Interviewer: The target is a hydrogenase maturation protease from the Patescibacteria group: MKVYIVGNPLVKVDSLPFKLLPKLRKEFPEVRFEEADPTENFIPENDSIIIDTVVGIDHVRLFTDLDEFVPFSSVSAHDYDLGLHLQLLKKLGKIISVSILGIPISIDVSGKKKVMELLHSLFNRSARNPDVSS

The starting binder is: MVIEAKNIEEIKEKFKKYVLDEVVKKEGLTLIEIVVDSLNTPKGDYVAALVEATKDGEPKAILVVLKEKKKDNKLAYKLYRIMFLIN

Structure prediction before any mutation:
């Protein structure tokens, strides 16, 4: 399983997923965690998970449908739009599927626990219970 | 750069030729495949090309994106972004 940590660790509001990374690596030692800069052009592996800070959500949320993610990703005034990028790659046949694990701009201990629970569920049950968000 | 045509299929054809001539040829790429398609979103309409190629034996992928520009009587698409994709 491949998991991408997306964002800029030097930007405070964008750094939360990177702060979780040491605990994630310890809890999921067989998972391939890779840091990705959203201003860089990357191609996520099919069926991978992208962990990203999402403005406009109040709880940790899994997006399995890019159409649901795009409105949140386009709120930013940045030059880079992850949602648009992923939609284009999918439309052009470069990727088939990717999920986004959205982290609100601030989370507490309960939110961190939810991240761990969602990832445990995804890694233990992906073959029998495809995660479908709608 | 702006591409204009009466319909989206003509936009795609003109854009494909542009990408082949101005990206593939000028970058010295050996083409494997080019795919051109459109994407309509609530926040804007796009036409994009994905170039899969090699250069000096190394795989390269290039994403070239146009964004719709408002124009009377014609569809118009302006160059928005050229991205050399990694991995």
């Amino acid at each position: 399983m491949k998991v991408y940590i997306v964002g800029n660790p030097l930007v405070k509001v964008d750094s939360l997923p990177f702060k979780l990374l040491p605990k994630l690596r310890k809890e999921f030692p067989e998972v391939r965690f890779e840091e990705a800069d959203p201003t860089e052009n990357f191609i996520p592996e099919n069926d991978s998970i992208i962990i990203d800070t999402v403005v406009g959500i109040d709880h940790v949320r899994l997006f399995t449908d890019l159409d649901e993610f795009v409105p949140f990703s386009s709120v930013s005034a940045h030059d880079y739009d992850l949602g648009l990028h992923l939609q284009l790659l999918k439309k052009l046949g470069k990727i088939i599927s990717v999920s986004i694990l959205g982290i609100p701009i601030s989370i507490d201990v309960s939110g961190k626990k939810k991240v761990m629970e969602l990832l445990h569920s995804l890694f233990n049950r992906s073959a029998r219970n495809p995660d479908v968000s709608s | 750069m702006v591409i204009e045509a009466k319909n989206i299929e003509e936009i795609k054809e003109k854009f494909k030729k542009y990408v082949l001539d101005e990206v593939v040829k000028k970058e010295g790429l050996t083409l494997i495949e080019i795919v051109v398609d459109s994407l309509n979103t609530p926040k804007g309409d796009y036409v994009a090309a994905l170039v899969e190629a090699t250069k000096d034996g190394e795989p390269k992928a290039i994403l070239v994106v146009l964004k719709e520009k408002k124009k009377d009587n014609k569809l118009a698409y302006k160059l928005y972004r050229i991205m050399f994709l990694i991995n």

Designer: All structures and binding changes here are computed predictions, not measurements.

Interviewer: Can you tell me whether mutating the binder's Leu63 to Gln damages the interface?

Designer: Yes, predicted binding suffers badly. Leu63, on strand 4, lightly touches target His85, Leu89 and Leu92, and with Gln the binder cannot be placed reliably. A polar amide probably suits this largely hydrophobic patch poorly.

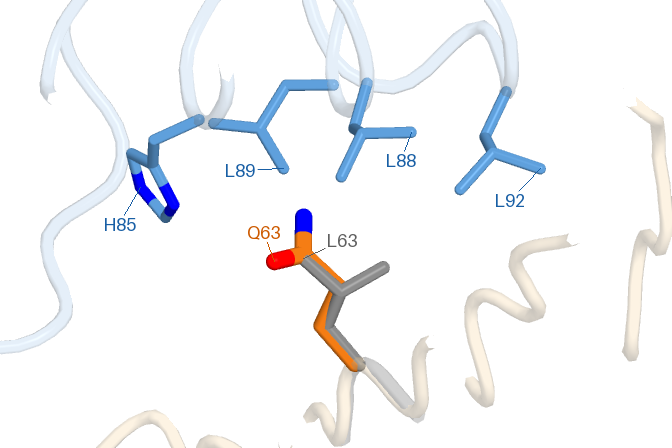
Leu63 to Gln is overlaid on the parent's pose, with the old side chain gray, the new one orange, and target His85, Leu88, Leu89 and Leu92 blue. Each close-up shows one of several predicted models, with close polar atoms joined by dashes; a bond that most other predictions lack is treated as absent in the text.

Interviewer: Tell me if Val36 to Ile compromises binding.

Designer: No, predicted binding is intact. Either side chain on strand 2 only grazes target Leu92, so the starting binder remains the parent sequence, the one we build on.

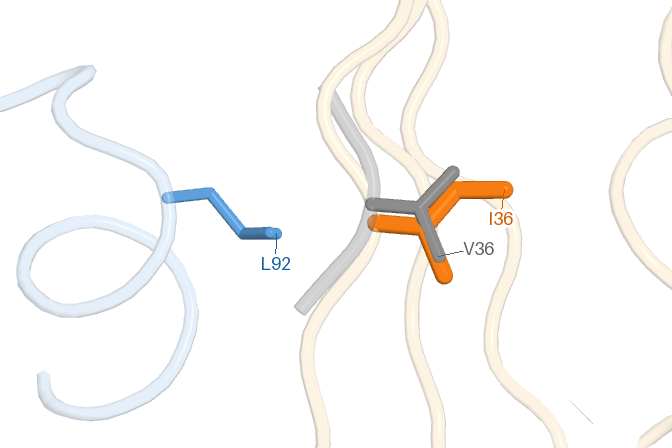
Val36 to Ile is shown beside target Leu92.

Interviewer: Would you expect Glu9 to Asp, Lys16 to Arg and Tyr80 to Phe together to loosen the binder's hold?

Designer: No, the modelled hold tightens, and this candidate becomes the parent sequence. On strand 5, binder Tyr80 only brushes target Leu84, whereas Phe, lacking the hydroxyl, packs against target Asp79 and Tyr80. Binder Glu52 stops packing against target Lys94. Positions 9 and 16, on helix 1, make no steady contact, so Phe80 is the likeliest contributor, though no candidate isolates it.

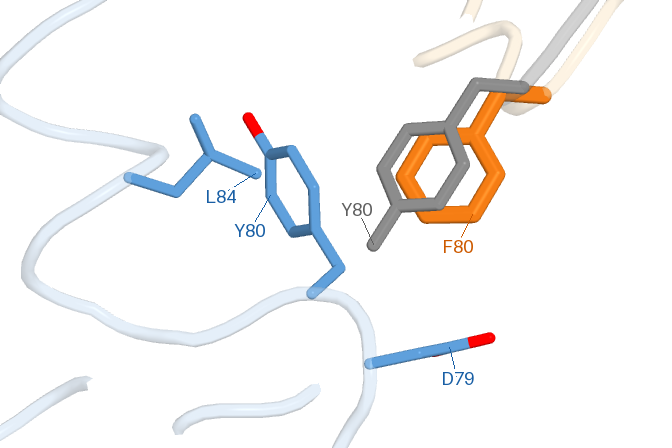
Binder Tyr80 to Phe is shown with target Asp79, Tyr80 and Leu84.

Interviewer: Does the Val35 to Lys candidate lose affinity?

Designer: No, predicted affinity is preserved, though the mutation isn't kept. Like Val, Lys on strand 2 rests against target Leu92, presumably through its hydrocarbon stem, and binder Glu52 packs against target Lys94 again.

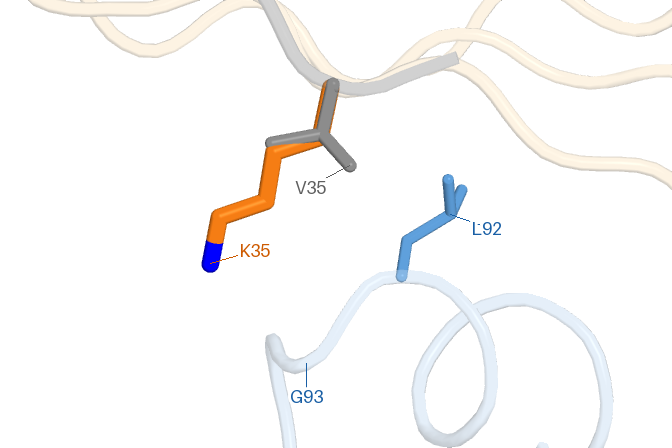
Val35 to Lys appears beside target Leu92 and Gly93.

Interviewer: Does the Met83 to Ile candidate bind more tightly than the parent sequence?

Designer: Yes, it is predicted to, and it becomes the new parent sequence. On strand 5, Met touches target Asn41 and Tyr80, while Ile touches target Thr39 and Tyr80. The backbone hydrogen bond to target Asn41 moves from binder Ile86 to Phe84. Binder Leu85 trades target Asn41 for Leu89, and binder Ile86 gains target Ile43. Beta-branched Ile favors strands and may help this one settle differently against the target loop.

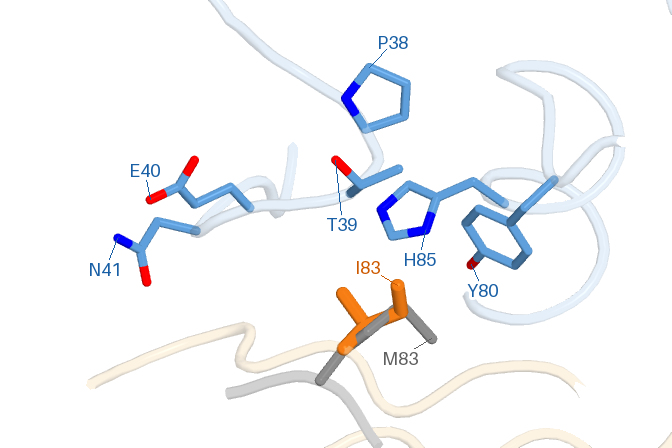
Met83 to Ile is shown with target Thr39, Asn41 and Tyr80.

Interviewer: Any binding benefit from Leu85 to Arg?

Designer: None, it's a predicted liability. Leu85, on strand 5, nestles against target Ile43 and Leu89, whereas Arg brings its positive charge near target Lys94. Lost packing and repulsion probably outweigh gains elsewhere, including a salt bridge from binder Asp37 to target Lys91.

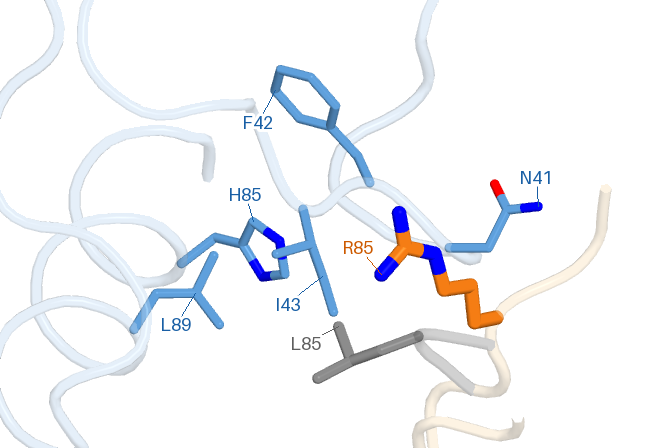
Leu85 to Arg appears with target Asn41, Ile43 and Leu89.

Interviewer: Can you say whether Leu20 to Tyr damages the interface?

Designer: No, binding is expected to hold, without improving. Neither residue at this helix 1 position makes steady contact with the target.

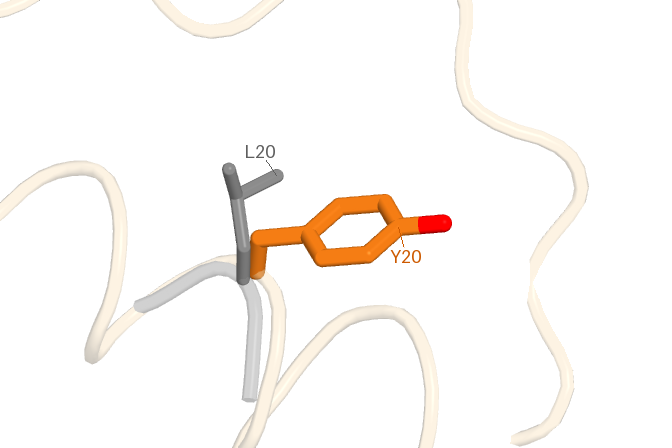
Leu20 to Tyr is shown with no target residue close enough to draw.

Interviewer: Tell me if combining Tyr46 to Arg, Leu50 to Glu and Glu52 to Leu compromises binding.

Designer: Yes, predicted binding is severely compromised, with no dependable placement. In the parent's strand 3, Tyr46 meets target Leu84, Leu50 meets target Leu92 and Lys94, and Glu52 forms a salt bridge with that lysine. Adding charges near leucines or removing the bridge could each hurt.

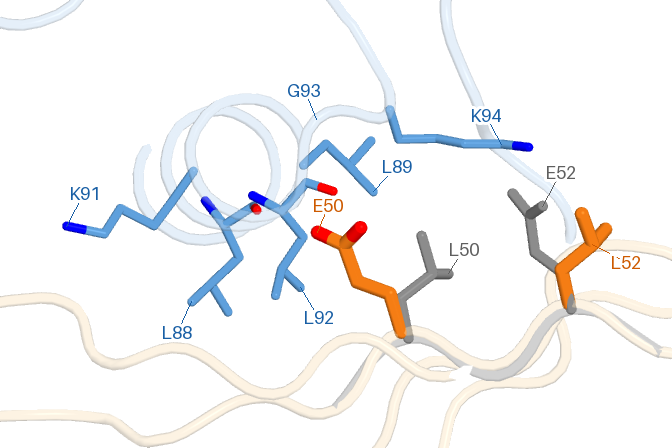
Leu50 to Glu and Glu52 to Leu are overlaid on the parent's pose near target Leu92 and Lys94.

Interviewer: Would you expect Asp37 to Glu, Lys43 to Leu and Val65 to Phe to loosen the hold?

Designer: Yes, the modelled hold loosens greatly, leaving the pose uncertain. In the parent sequence, Asp37 lies against target Lys91, Val65 against target Leu88, and loop residue Lys43 hydrogen-bonds to the backbone of target Val70 and Ser74. Leu cannot make those bonds and Phe may crowd the interface, but their effects can't be separated.

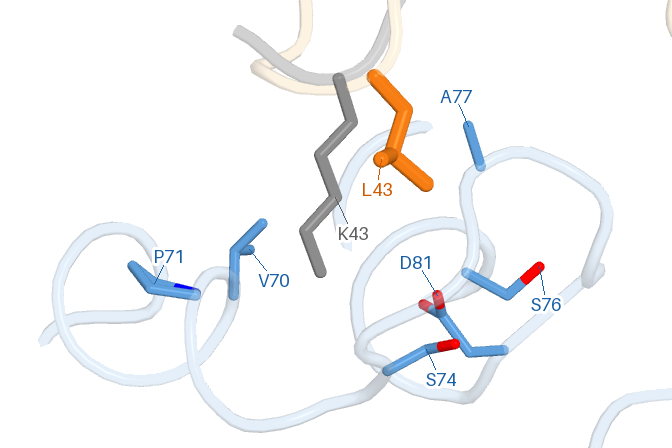
Lys43 to Leu is overlaid on the parent's pose near target Val70, Pro71 and Ser74.

Interviewer: Does the Lys67 to Leu candidate lose affinity?

Designer: No, computed affinity stays about level. On strand 4, Leu packs against target Ala77, which Lys only skims. That gain may be offset as binder Ile83 loses target Thr39 and binder Phe84 loses its bond to target Asn41.

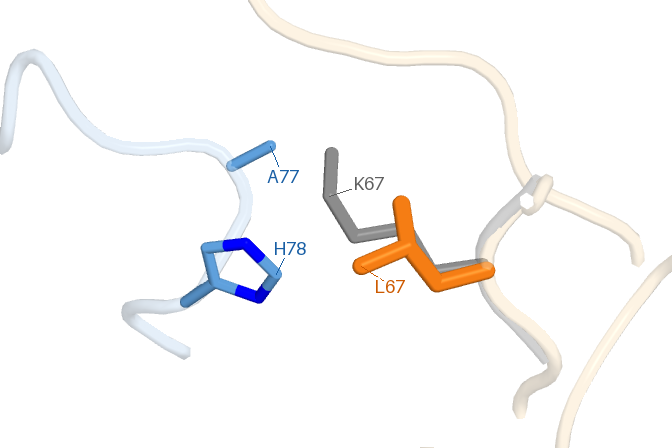
Lys67 to Leu appears beside target Ala77 and His78.

Interviewer: Does Ser38 to Asp give tighter binding than the parent sequence?

Designer: No, predicted binding is essentially unchanged. Both residues on strand 2 only graze target Lys91, and the added negative charge forms no salt bridge.

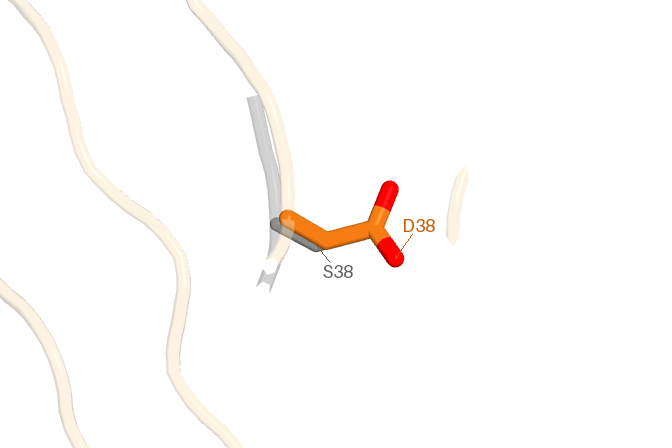
Ser38 to Asp is shown with no target residue near enough to draw.

Interviewer: Any benefit from Glu52 to Trp, Phe80 to Arg and Ile83 to Arg?

Designer: None, they're a large predicted liability, and no reliable pose emerges. Trp cannot keep the salt bridge to target Lys94, and arginines replace hydrophobic residues that lie against target Thr39, His78 and Tyr80. Any of these mutations could be responsible.

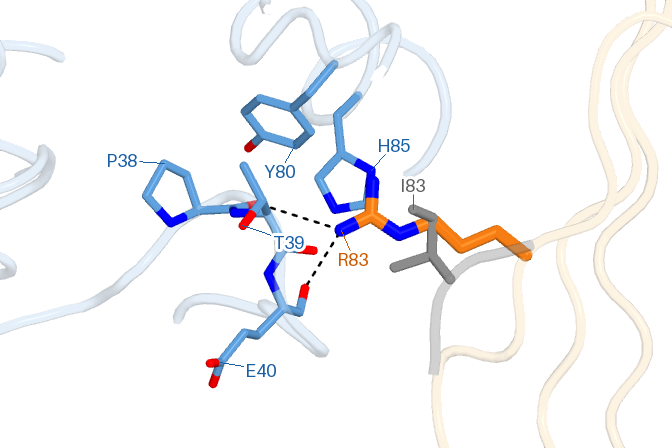
Ile83 to Arg is shown with target Thr39, Tyr80 and His85.

Interviewer: Can you tell me whether Val51 to Ile, Leu75 to Val and Phe84 to Asn damage the interface?

Designer: No, binding is predicted to stay about the same. Binder positions 51 and 75 make no steady contact, and Asn84 keeps the hydrogen bond to target Asn41, which uses only backbone atoms. Binder Asn87 gains a bond to that residue, while binder Ile86 loses target Ile43.

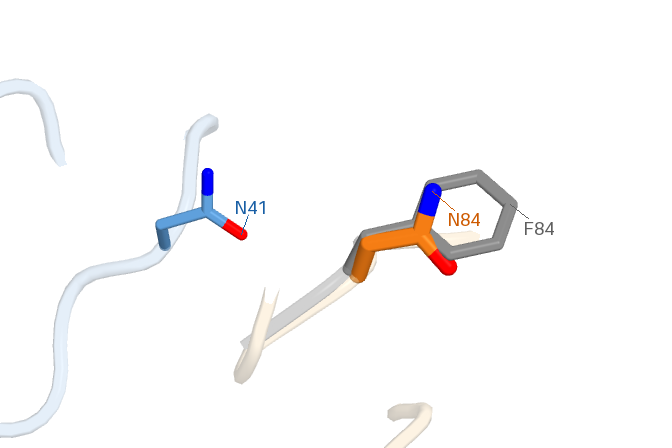
Phe84 to Asn appears beside target Asn41.

Interviewer: Tell me if Leu50 to Asn compromises binding.

Designer: No, modelled binding is intact, though no better. Asn keeps Leu's contacts with target Leu92 and Lys94, and binder Arg81 gains a salt bridge to target Asp79. Position 50 apparently tolerates a neutral polar residue.

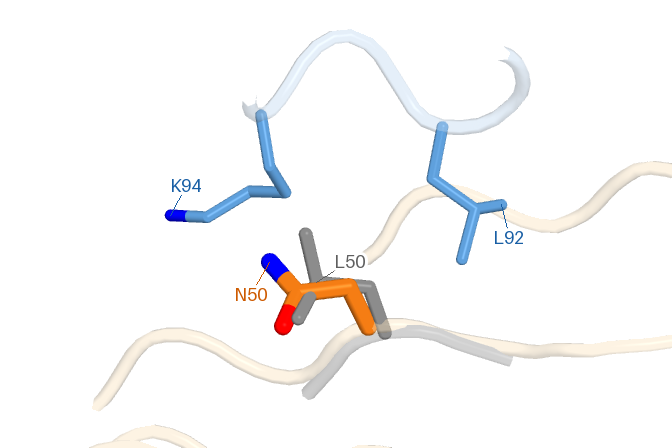
Leu50 to Asn is shown with target Leu92 and Lys94.

Interviewer: Would you expect Val35 to Leu, Leu63 to Ser and Lys67 to Ser to loosen the hold?

Designer: Yes, the predicted hold loosens sharply, with no trustworthy placement. In the parent sequence, Val35 meets target Leu92, Lys67 skims target Ala77, and Leu63 brushes target Tyr80, His85, Leu89 and Leu92. The earlier Gln result makes polar Ser63 a suspect, but it isn't isolated here.

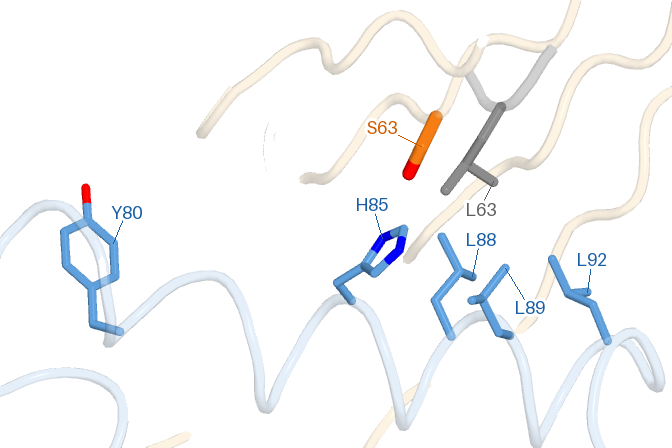
Leu63 to Ser is overlaid on the parent's pose near target Tyr80, His85, Leu89 and Leu92.

Interviewer: Does the Val36 to Leu candidate lose affinity?

Designer: No, predicted affinity is preserved. Like Val and Ile, Leu makes only glancing contact with target Leu92, so extra bulk seems to add nothing.

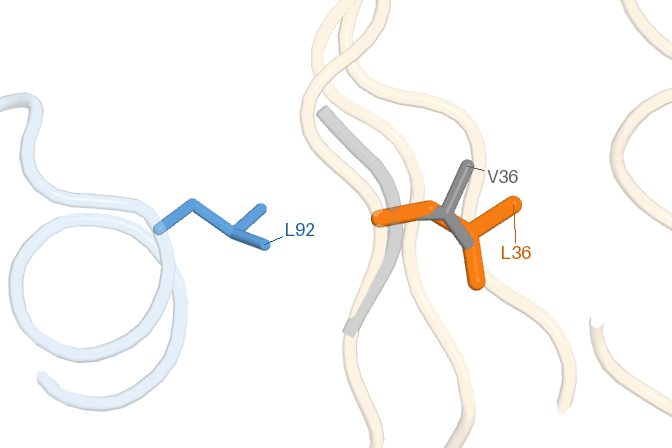
Val36 to Leu appears beside target Leu92.

Interviewer: Does the Leu85 to Phe candidate bind more tightly than the parent sequence?

Designer: No, predicted binding is weaker. Phe keeps target Ile43 but swaps target Leu89 for Asn41 and His85. Binder Ile83, Phe84 and Ile86 lose their respective contacts with target Thr39, Asn41 and Ile43, suggesting that the larger ring displaces strand 5.

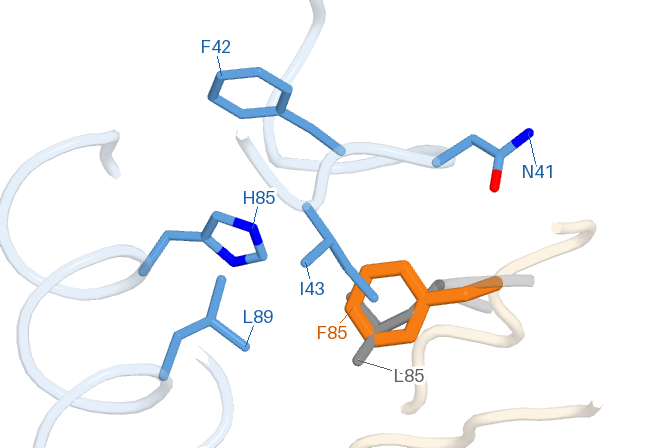
Leu85 to Phe is shown with target Asn41, Ile43, His85 and Leu89.

Interviewer: Any benefit from Ala48 to Ser, Val65 to Ala and Arg81 to Lys?

Designer: None, predicted binding is far weaker and the pose is unresolved. In the parent sequence, Ala48 and Val65 both press against target Leu88, and Arg81 lies against target Tyr80. Poorer hydrophobic cover for that leucine is plausible, but Lys81 may also matter.

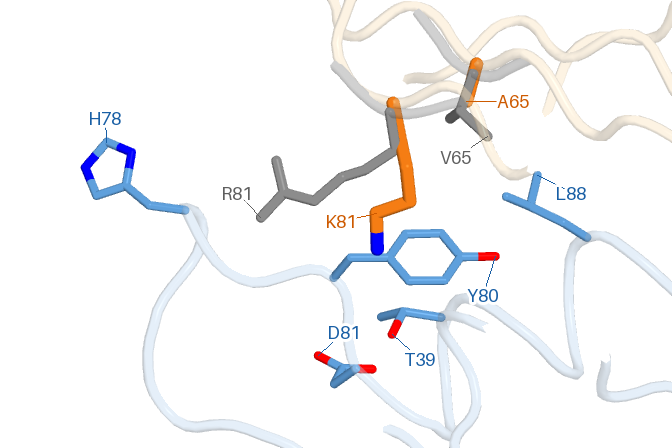
Arg81 to Lys and Val65 to Ala are overlaid on the parent's pose near target Tyr80 and Leu88.

Interviewer: Which design is best overall?

Designer: The one carrying Glu9 to Asp, Lys16 to Arg, Tyr80 to Phe and Met83 to Ile: MVIEAKNIDEIKEKFRKYVLDEVVKKEGLTLIEIVVDSLNTPKGDYVAALVEATKDGEPKAILVVLKEKKKDNKLAYKLFRIIFLIN

Its interface is confidently modelled, and its predicted binding is far better than the starting binder's.

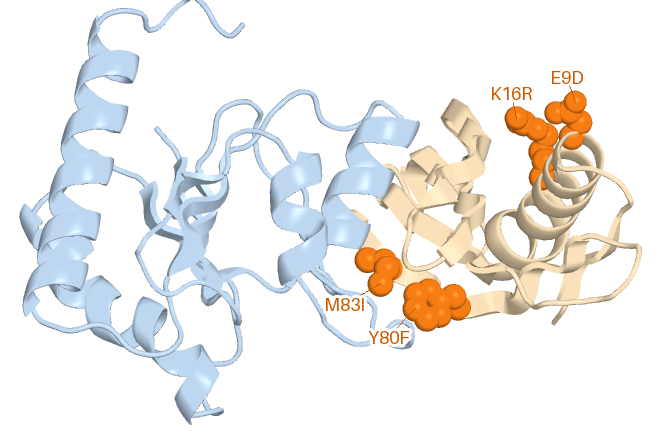
The whole final complex shows the target pale blue, the binder pale orange and the side chains that differ from the start as orange spheres.

Interviewer: What does this target want from a binder?

Designer: The predictions favor a largely hydrophobic sheet, with binder Val35, Leu39, Tyr46, Ala48, Leu63 and Val65 facing the target's helical Leu84, Leu88, Leu89 and Leu92. On strand 5, they favor Phe80 and Ile83 against target Tyr80, a backbone hydrogen bond to target Asn41, and a leucine at position 85 against target Ile43 and Leu89. The best design also keeps binder Lys43's hydrogen bonds and Glu52's salt bridge, though neither is tested alone.

Binder positions 35, 36, 38, 50, 67 and 84 tolerate some change. The predictions disfavor a polar residue at 63 and Arg or Phe at 85. Less certainly, since those mutations come in groups, they disfavor adding charge to the hydrophobic contacts or resizing Val65.